# Nanobody recognition of an Arthrobacter BON domain-containing protein

Target, a BON domain-containing protein from Arthrobacter: MTMSVDDHSAGAEGGRTAADPDSLEDLLRHAVRRAADCARLDLTVSEGVVVLSGVALRPEDKSRAGFACWCDPGVRAVYNNLTISPGPS

Starting nanobody, numbered sequentially along its chain: QVQLQESGGGLVQAGGSLRLSCAASGSTSGINAMGWYRQAPGKEREFVAAISRRGFTEYADSVKGRFTISRDNAKNTVYLQMNSLKPEDTAVYYCAVGVGGRGIEIYWGQGTQVTVSS

A model of the two together, with the target as the first chain:
Amino acid sequence: MTMSVDDHSAGAEGGRTAADPDSLEDLLRHAVRRAADCARLDLTVSEGVVVLSGVALRPEDKSRAGFACWCDPGVRAVYNNLTISPGPS
Amino acid sequence: QVQLQESGGGLVQAGGSLRLSCAASGSTSGINAMGWYRQAPGKEREFVAAISRRGFTEYADSVKGRFTISRDNAKNTVYLQMNSLKPEDTAVYYCAVGVGGRGIEIYWGQGTQVTVSS
């Protein structure tokens, strides 16, 4: 398991996004925010297991958030605990 | 841009089998995750199965042992073999494709209806 990440030399080819707790969390949080509208997003990663918490605006957003996490090869499981709360009208 | 073409949906009797396919075309470089979700009327869209480019798979508990996800990376196609179908499996099934990298993008199919009659 490689934990080293050279963020400053970022690979453009989408090579191995090795499991690095801080780097992987940031990468996944960015991916989720692009894929889904959440009023609050709390994301942790431990040993390839992702836990999502917070508030998604629509059921579709909860589904998109979970799938975005599967798009990284370092992820082994996704525990999607997002609740759904309609946003302001 | 990624275009998704789903096939294999339809009407089937309980206990029967169906195989869904979803082929991705267009700008397919960087496809990493492929999967299936489903949504019955009045319910949340729920996860069914996913498969990574490395072959790691995950299934919803309700389908384990009955459904099998697989992929052909050369054809950018994901399959869902559905055996021992039950009326509760009736839903619109959506293909999902994730393009990896820093700008992860998720593409959804338009859905295909699966109806399991008793």

All structures and binding outcomes here were predicted by computer, not measured.

## 1. N32R/F56N/E58R

The first candidate changed binder Asn32 in CDR1 and Phe56 and Glu58 in CDR2, whose contacts were unknown because the starting nanobody had no reliable placement. Predicted binding improved, and this candidate became the parent, the best design so far.

Arg32 lay against target Cys71 and hydrogen-bonded to its backbone, Arg58 rested on target Trp70, and Asn56 found no consistent partner. Arginine's reach may have helped, but the three contributions could not be separated here.

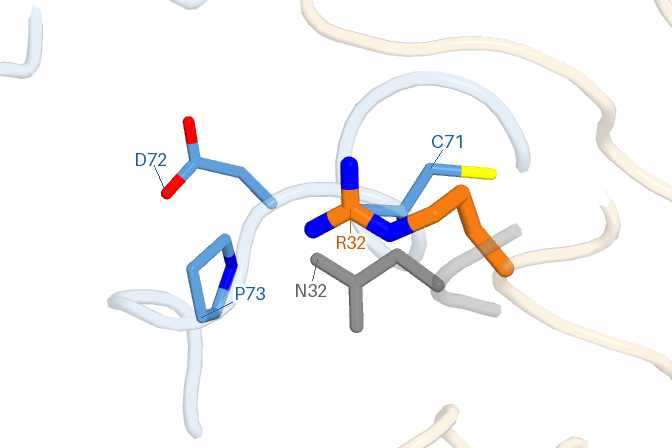
N32R beside target Cys71, Asp72 and Pro73, with the old side chain gray, the new one orange and target residues blue. These views use one predicted model apiece and draw its polar contacts as dashes; the text goes by what most predictions agree on, which may be fewer bonds.

## 2. G35D/R102F/I106M

Binder Gly35 (CDR1) grazed target Phe67, and Arg102 (CDR3) grazed target His30. Ile106 (CDR3) sat against Arg64, Phe67 and Ala68 of a target helix. With all three replaced, predicted recognition deteriorated sharply.

No dependable pose remained. A carboxylate beside an aromatic ring was one plausible liability among the three changes.

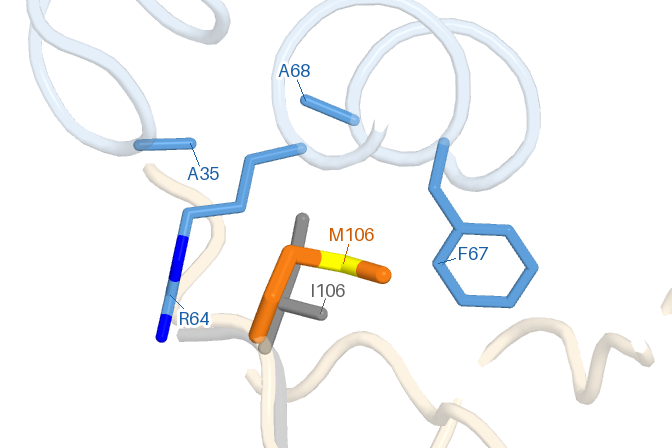
I106M overlaid on the parent's pose, near target Arg64, Phe67 and Ala68.

## 3. I106T

Binder Ile106, which covered target Arg64, Phe67 and Ala68, was next changed alone. The nanobody ended up a poorer predicted binder, without a reliable pose. Threonine keeps the branched shape but is smaller and polar, so it probably covered this largely nonpolar patch less well.

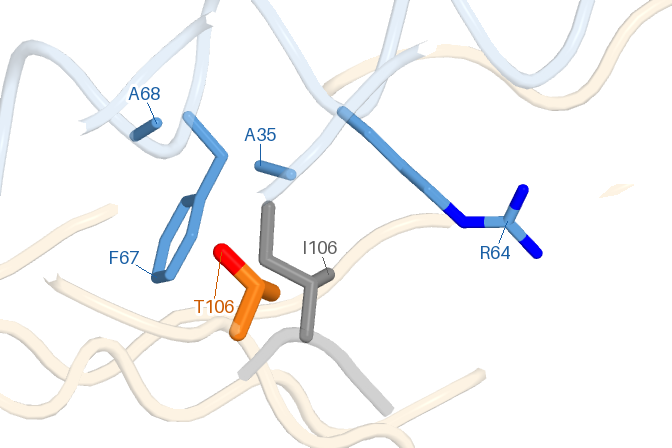
I106T near target Arg64, Phe67 and Ala68.

## 4. G98D

Binder Gly98 in CDR3 lightly touched target Phe67 and Cys71. With aspartate there, modelled binding fell far below the parent's, and the placement became uncertain. The new side chain may have forced both bulk and charge into a tight, nonpolar space.

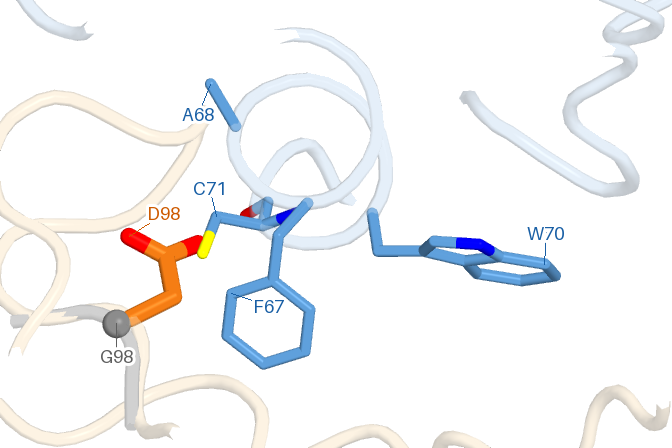
G98D overlaid on the parent's pose, near target Phe67 and Cys71.

## 5. G35Q

Binder Gly35 had only marginal contact with target Phe67. When it became glutamine, predicted recognition continued essentially unaltered, and the parent was kept.

Gln35 settled against Phe67 as the pose shifted. There was evidently room for a side chain, although the cost of sheltering a polar amide may have offset the added contact.

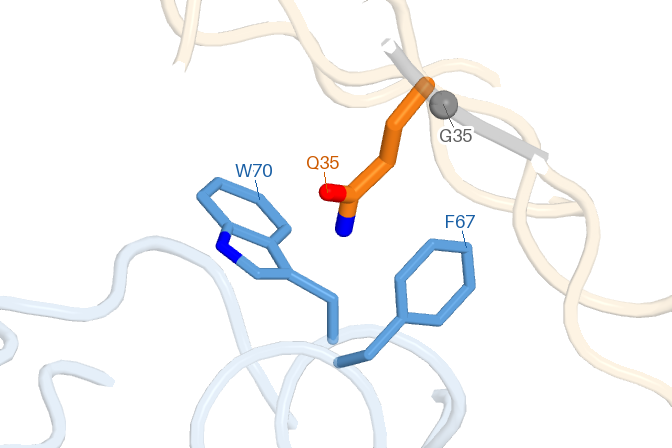
G35Q near target Phe67 and Trp70.

## 6. S52G/G103T/I106W

Binder Ser52 (CDR2) brushed target Trp70, Gly103 (CDR3) brushed target Arg34, and Ile106 lay on target Arg64, Phe67 and Ala68. The triple variant was predicted to bind much worse and could not be placed reliably. Tryptophan might have crowded the helix, but either other substitution could have altered its loop.

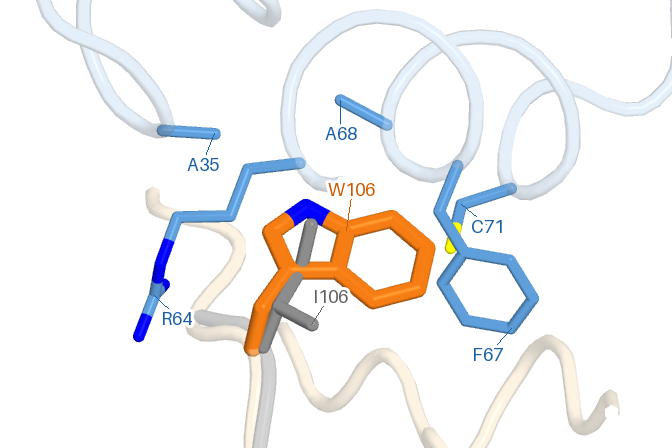
I106W overlaid on the parent's pose, near target Arg64, Phe67 and Ala68.

## 7. I106E

Glutamate replaced binder Ile106 opposite target Arg64, Phe67 and Ala68. Computed binding deteriorated steeply, leaving no credible pose. Although Arg64 offered a possible salt bridge, this result and the threonine variant suggested that nonpolar packing mattered more.

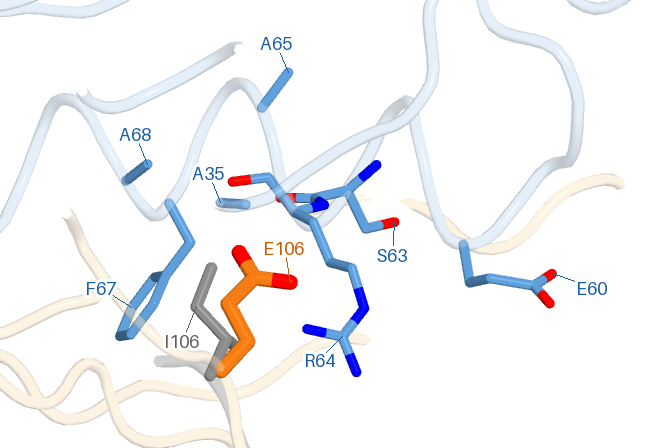
I106E overlaid on the parent's pose, near target Glu60, Arg64, Phe67 and Ala68.

## 8. G35T

Binder Gly35, at the fringe of target Phe67, became threonine. Recognition was predicted to weaken, and no trustworthy pose emerged. Since the larger glutamine had been tolerated, bulk alone was an unlikely cause. Threonine may have introduced a hydroxyl without reaching far enough to pack usefully.

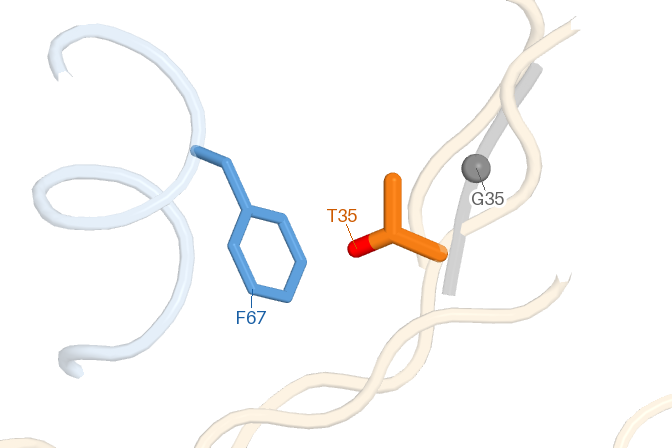
G35T near target Phe67.

## 9. G98F

Phenylalanine replaced binder Gly98, which skimmed target Phe67 and Cys71. The candidate ended up binding far worse in the prediction, with its placement unresolved. A hydrophobic ring fared as badly as aspartate, pointing to limited space or a need for glycine's backbone freedom.

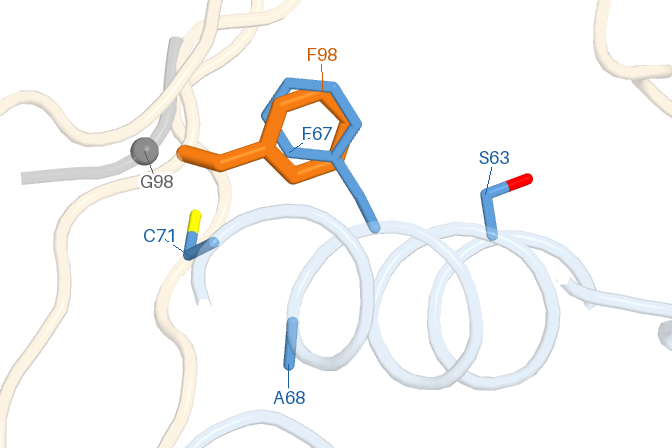
G98F overlaid on the parent's pose, near target Phe67, Ala68 and Cys71.

## 10. R32H/R54Y/I106V

Binder Arg32 and Arg54 (CDR2) lay against target Cys71 and Pro73, respectively, each hydrogen-bonding to its partner's backbone. Ile106 covered target Arg64, Phe67 and Ala68. With all three changed, predicted binding declined and the pose became doubtful.

Losing two long hydrogen-bond donors and trimming a hydrophobic side chain could each have contributed.

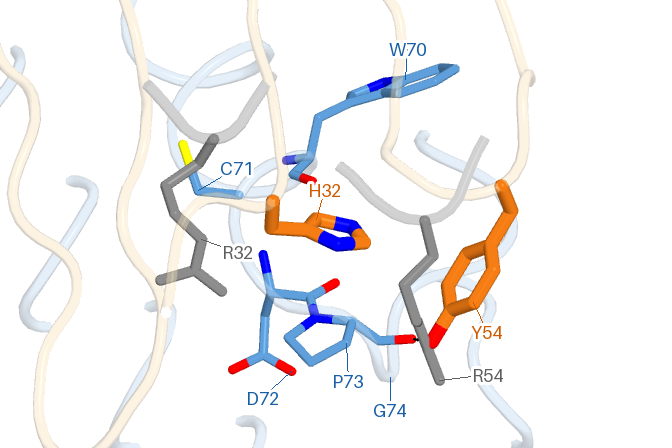
R32H/R54Y near target Trp70, Cys71 and Pro73.

## 11. G98K

Binder Gly98, in slight contact with target Phe67 and Cys71, became lysine. Modelled recognition deteriorated severely, with no settled pose. Acidic, aromatic and basic replacements had now all been disfavored, suggesting that the absence of a side chain was what suited this site.

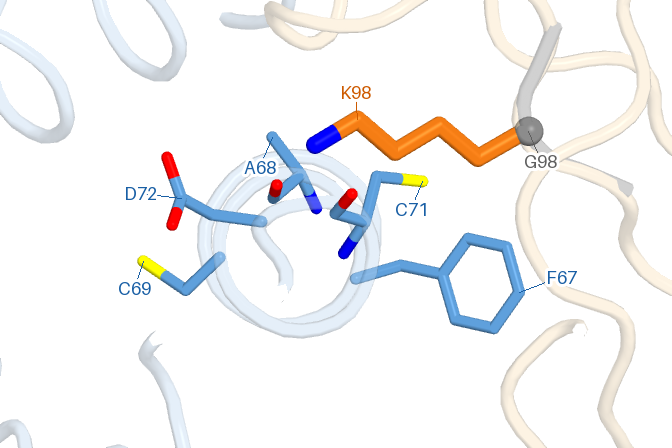
G98K overlaid on the parent's pose, near target Phe67, Cys71 and Asp72.

## 12. R102V

Binder Arg102 only glanced off target His30. With valine instead, the nanobody was expected to bind about as well as before, and the substitution was not retained.

In a shifted pose, Val102 grazed target Arg34. Such different side chains probably performed alike because the position was peripheral.

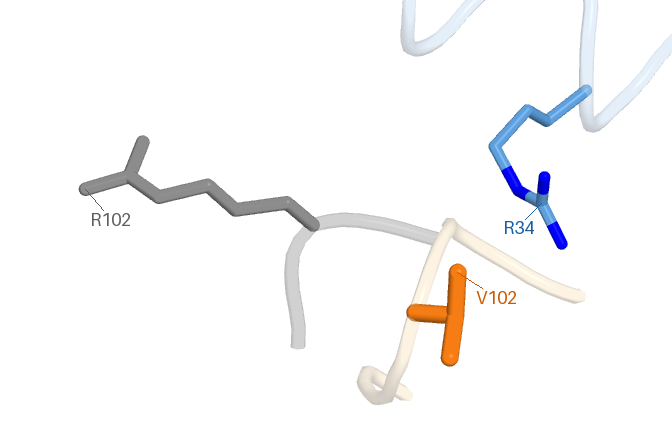
R102V near target Arg34, with the parent overlaid on the new pose.

## 13. S52A

Binder Ser52 made faint contact with target Trp70. With alanine there, predicted binding improved, and this candidate became the parent.

Ala52 had no persistent target contact, so the contacts did not explain the gain.

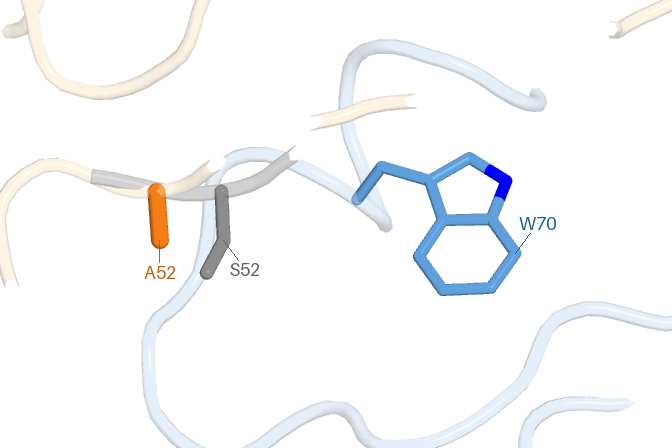
S52A near target Trp70.

## 14. G35I

Isoleucine replaced binder Gly35, which still scarcely reached target Phe67. Predicted recognition improved greatly, and the substitution was carried forward.

Ile35 packed against both Phe67 and Trp70 of the target. As the pose shifted, binder Asn56 gained contact with target Arg76, and binder Ile104 with target Ala35 and Phe67. Binder Ala33 and Tyr37 lost their respective contacts with target Cys71 and Ser63.

Isoleucine probably filled space beside the two rings with nonpolar surface. Glutamine had offered length with polarity, and threonine branching with less reach, although both were tested before S52A.

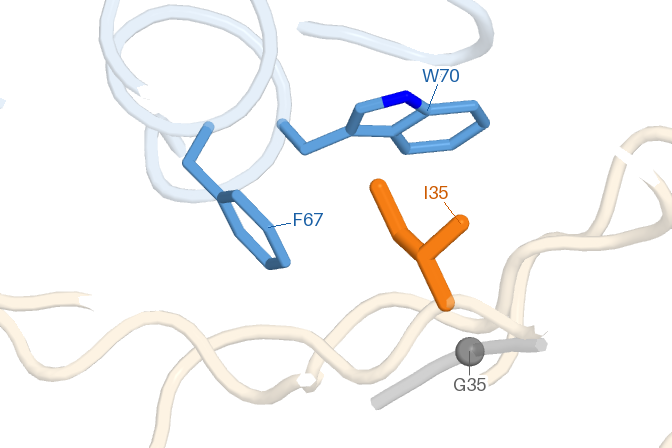
G35I near target Phe67 and Trp70, with the parent overlaid on the new pose.

## 15. I31R

Binder Ile31 in CDR1 had no lasting contact with the target. With arginine in its place, the candidate was computed to bind far worse and lacked a reliable pose. The contacts offered no explanation, though isoleucine may have supported the loop's shape.

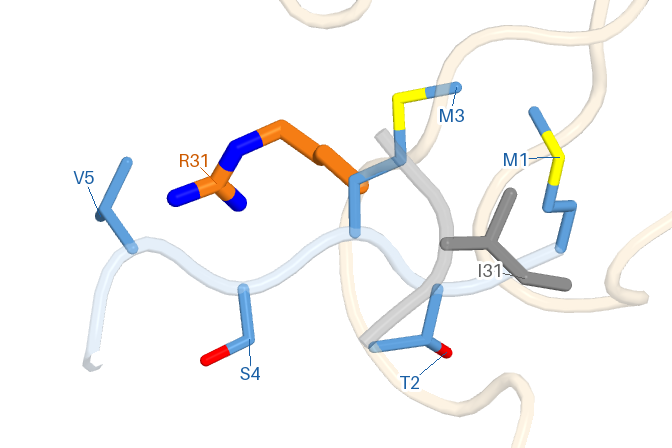
I31R overlaid on the parent's pose, near target Met1 through Val5.

## 16. R53M

Binder Arg53 in CDR2 just reached target Val5. With methionine, predicted binding held steady, and the parent stayed.

Met53 made no regular contact, the pose moved, and binder Asn56 lost its hydrogen bond to the backbone of target Arg76. Neither that bond nor the charge at position 53 appeared essential.

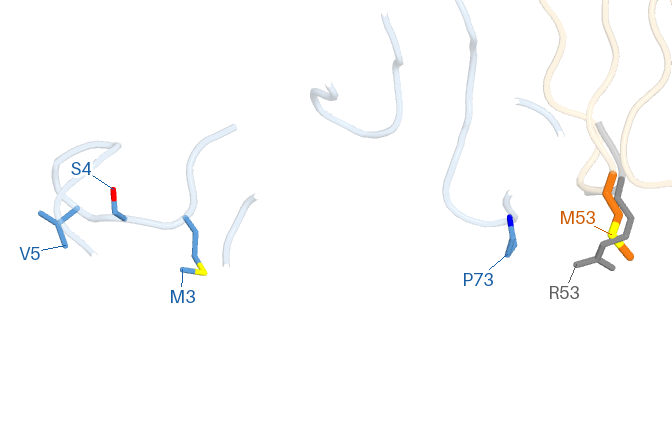
R53M near target Met3, Val5 and Pro73.

## 17. R32N

Binder Arg32, resting on target Cys71, was returned to the original asparagine. Predicted recognition deteriorated drastically, and the pose was no longer dependable.

This reversion isolated one of the first three substitutions and showed that Arg32 mattered in this parent. The shorter asparagine probably could not reproduce its packing on Cys71.

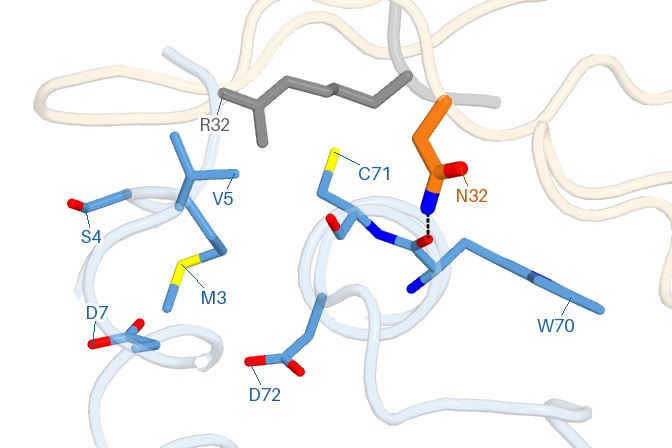
R32N near target Trp70, Cys71 and Asp72.

## 18. I104L

Binder Ile104 in CDR3 contacted target Ala35, Phe67, Ala68 and Cys71, while its backbone hydrogen-bonded to target Arg64. With leucine, the nanobody ended up a better predicted binder and became the parent.

In an adjusted pose, Leu104 kept the hydrogen bond and packed on Arg64, Phe67 and Ala68, leaving Ala35 and Cys71. Moving the branch point outward may have improved the fit to the helix without changing hydrophobicity.

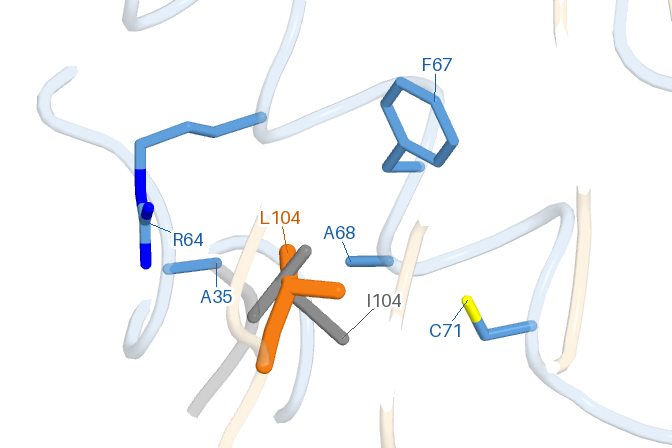
I104L near target Ala35, Arg64, Phe67, Ala68 and Cys71.

## 19. A52S

Binder Ala52, by now packed against target Trp70, was changed back to serine. Modelled binding stayed level with the parent's, so alanine was kept.

Ser52 also lay on Trp70. Binder Arg54 gained packing on target Pro73, and Leu104 on target Ala35, while binder Asn56 lost hydrogen bonds to the backbones of target Val75 and Arg76. Alanine's earlier advantage apparently depended on the surrounding sequence and pose.

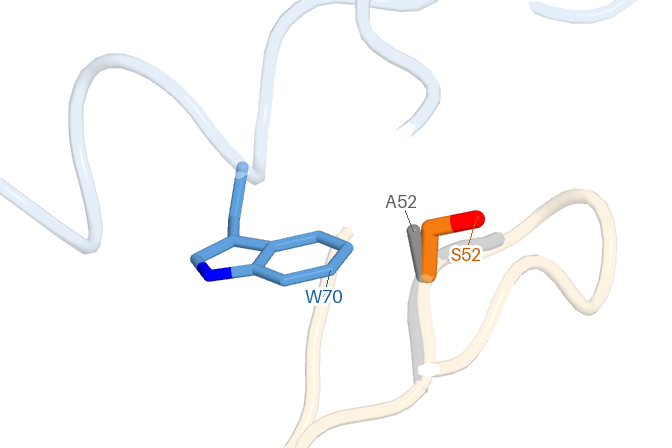
A52S near target Trp70, with the parent overlaid on the new pose.

## What the target favors

Candidate 18, carrying N32R/G35I/S52A/F56N/E58R/I104L, was the best overall. It had a confidently modelled interface and far better predicted binding than the starting nanobody.

Final sequence: QVQLQESGGGLVQAGGSLRLSCAASGSTSGIRAMIWYRQAPGKEREFVAAIARRGNTRYADSVKGRFTISRDNAKNTVYLQMNSLKPEDTAVYYCAVGVGGRGLEIYWGQGTQVTVSS

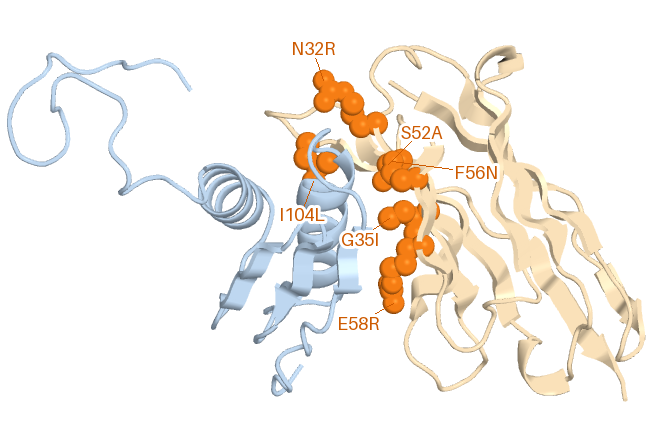
The final complex, with the target pale blue, the binder pale orange and side chains that differ from the start as orange spheres.

The predictions favored nonpolar coverage of the target helix bearing Phe67 and Trp70. Isoleucine at binder position 35 met both rings, while Leu104 and Ile106 covered target Arg64 and Phe67. Binder Ala33, Tyr37, Ala50, Ala96 and Trp108 added packing along this helix but were never varied. A small residue, alanine or serine, suited binder position 52 beside Trp70.

Around this core, the models favored arginine at binder position 32, against target Cys71. Binder Arg54 hydrogen-bonded to the target's loop backbone at Pro73, and Asn56 at Val75 and Arg76. Binder Arg58 packed on target Trp70, Ala77 and Tyr79 and bonded to the strand backbone at Val78. These three residues were never changed singly, so their individual value remained uncertain.

Binder positions 53 and 102 each tolerated a nonpolar replacement. The predictions argued against replacing binder Gly98, making position 106 polar or charged, shortening Arg32 to asparagine, or placing threonine at 35 or arginine at 31.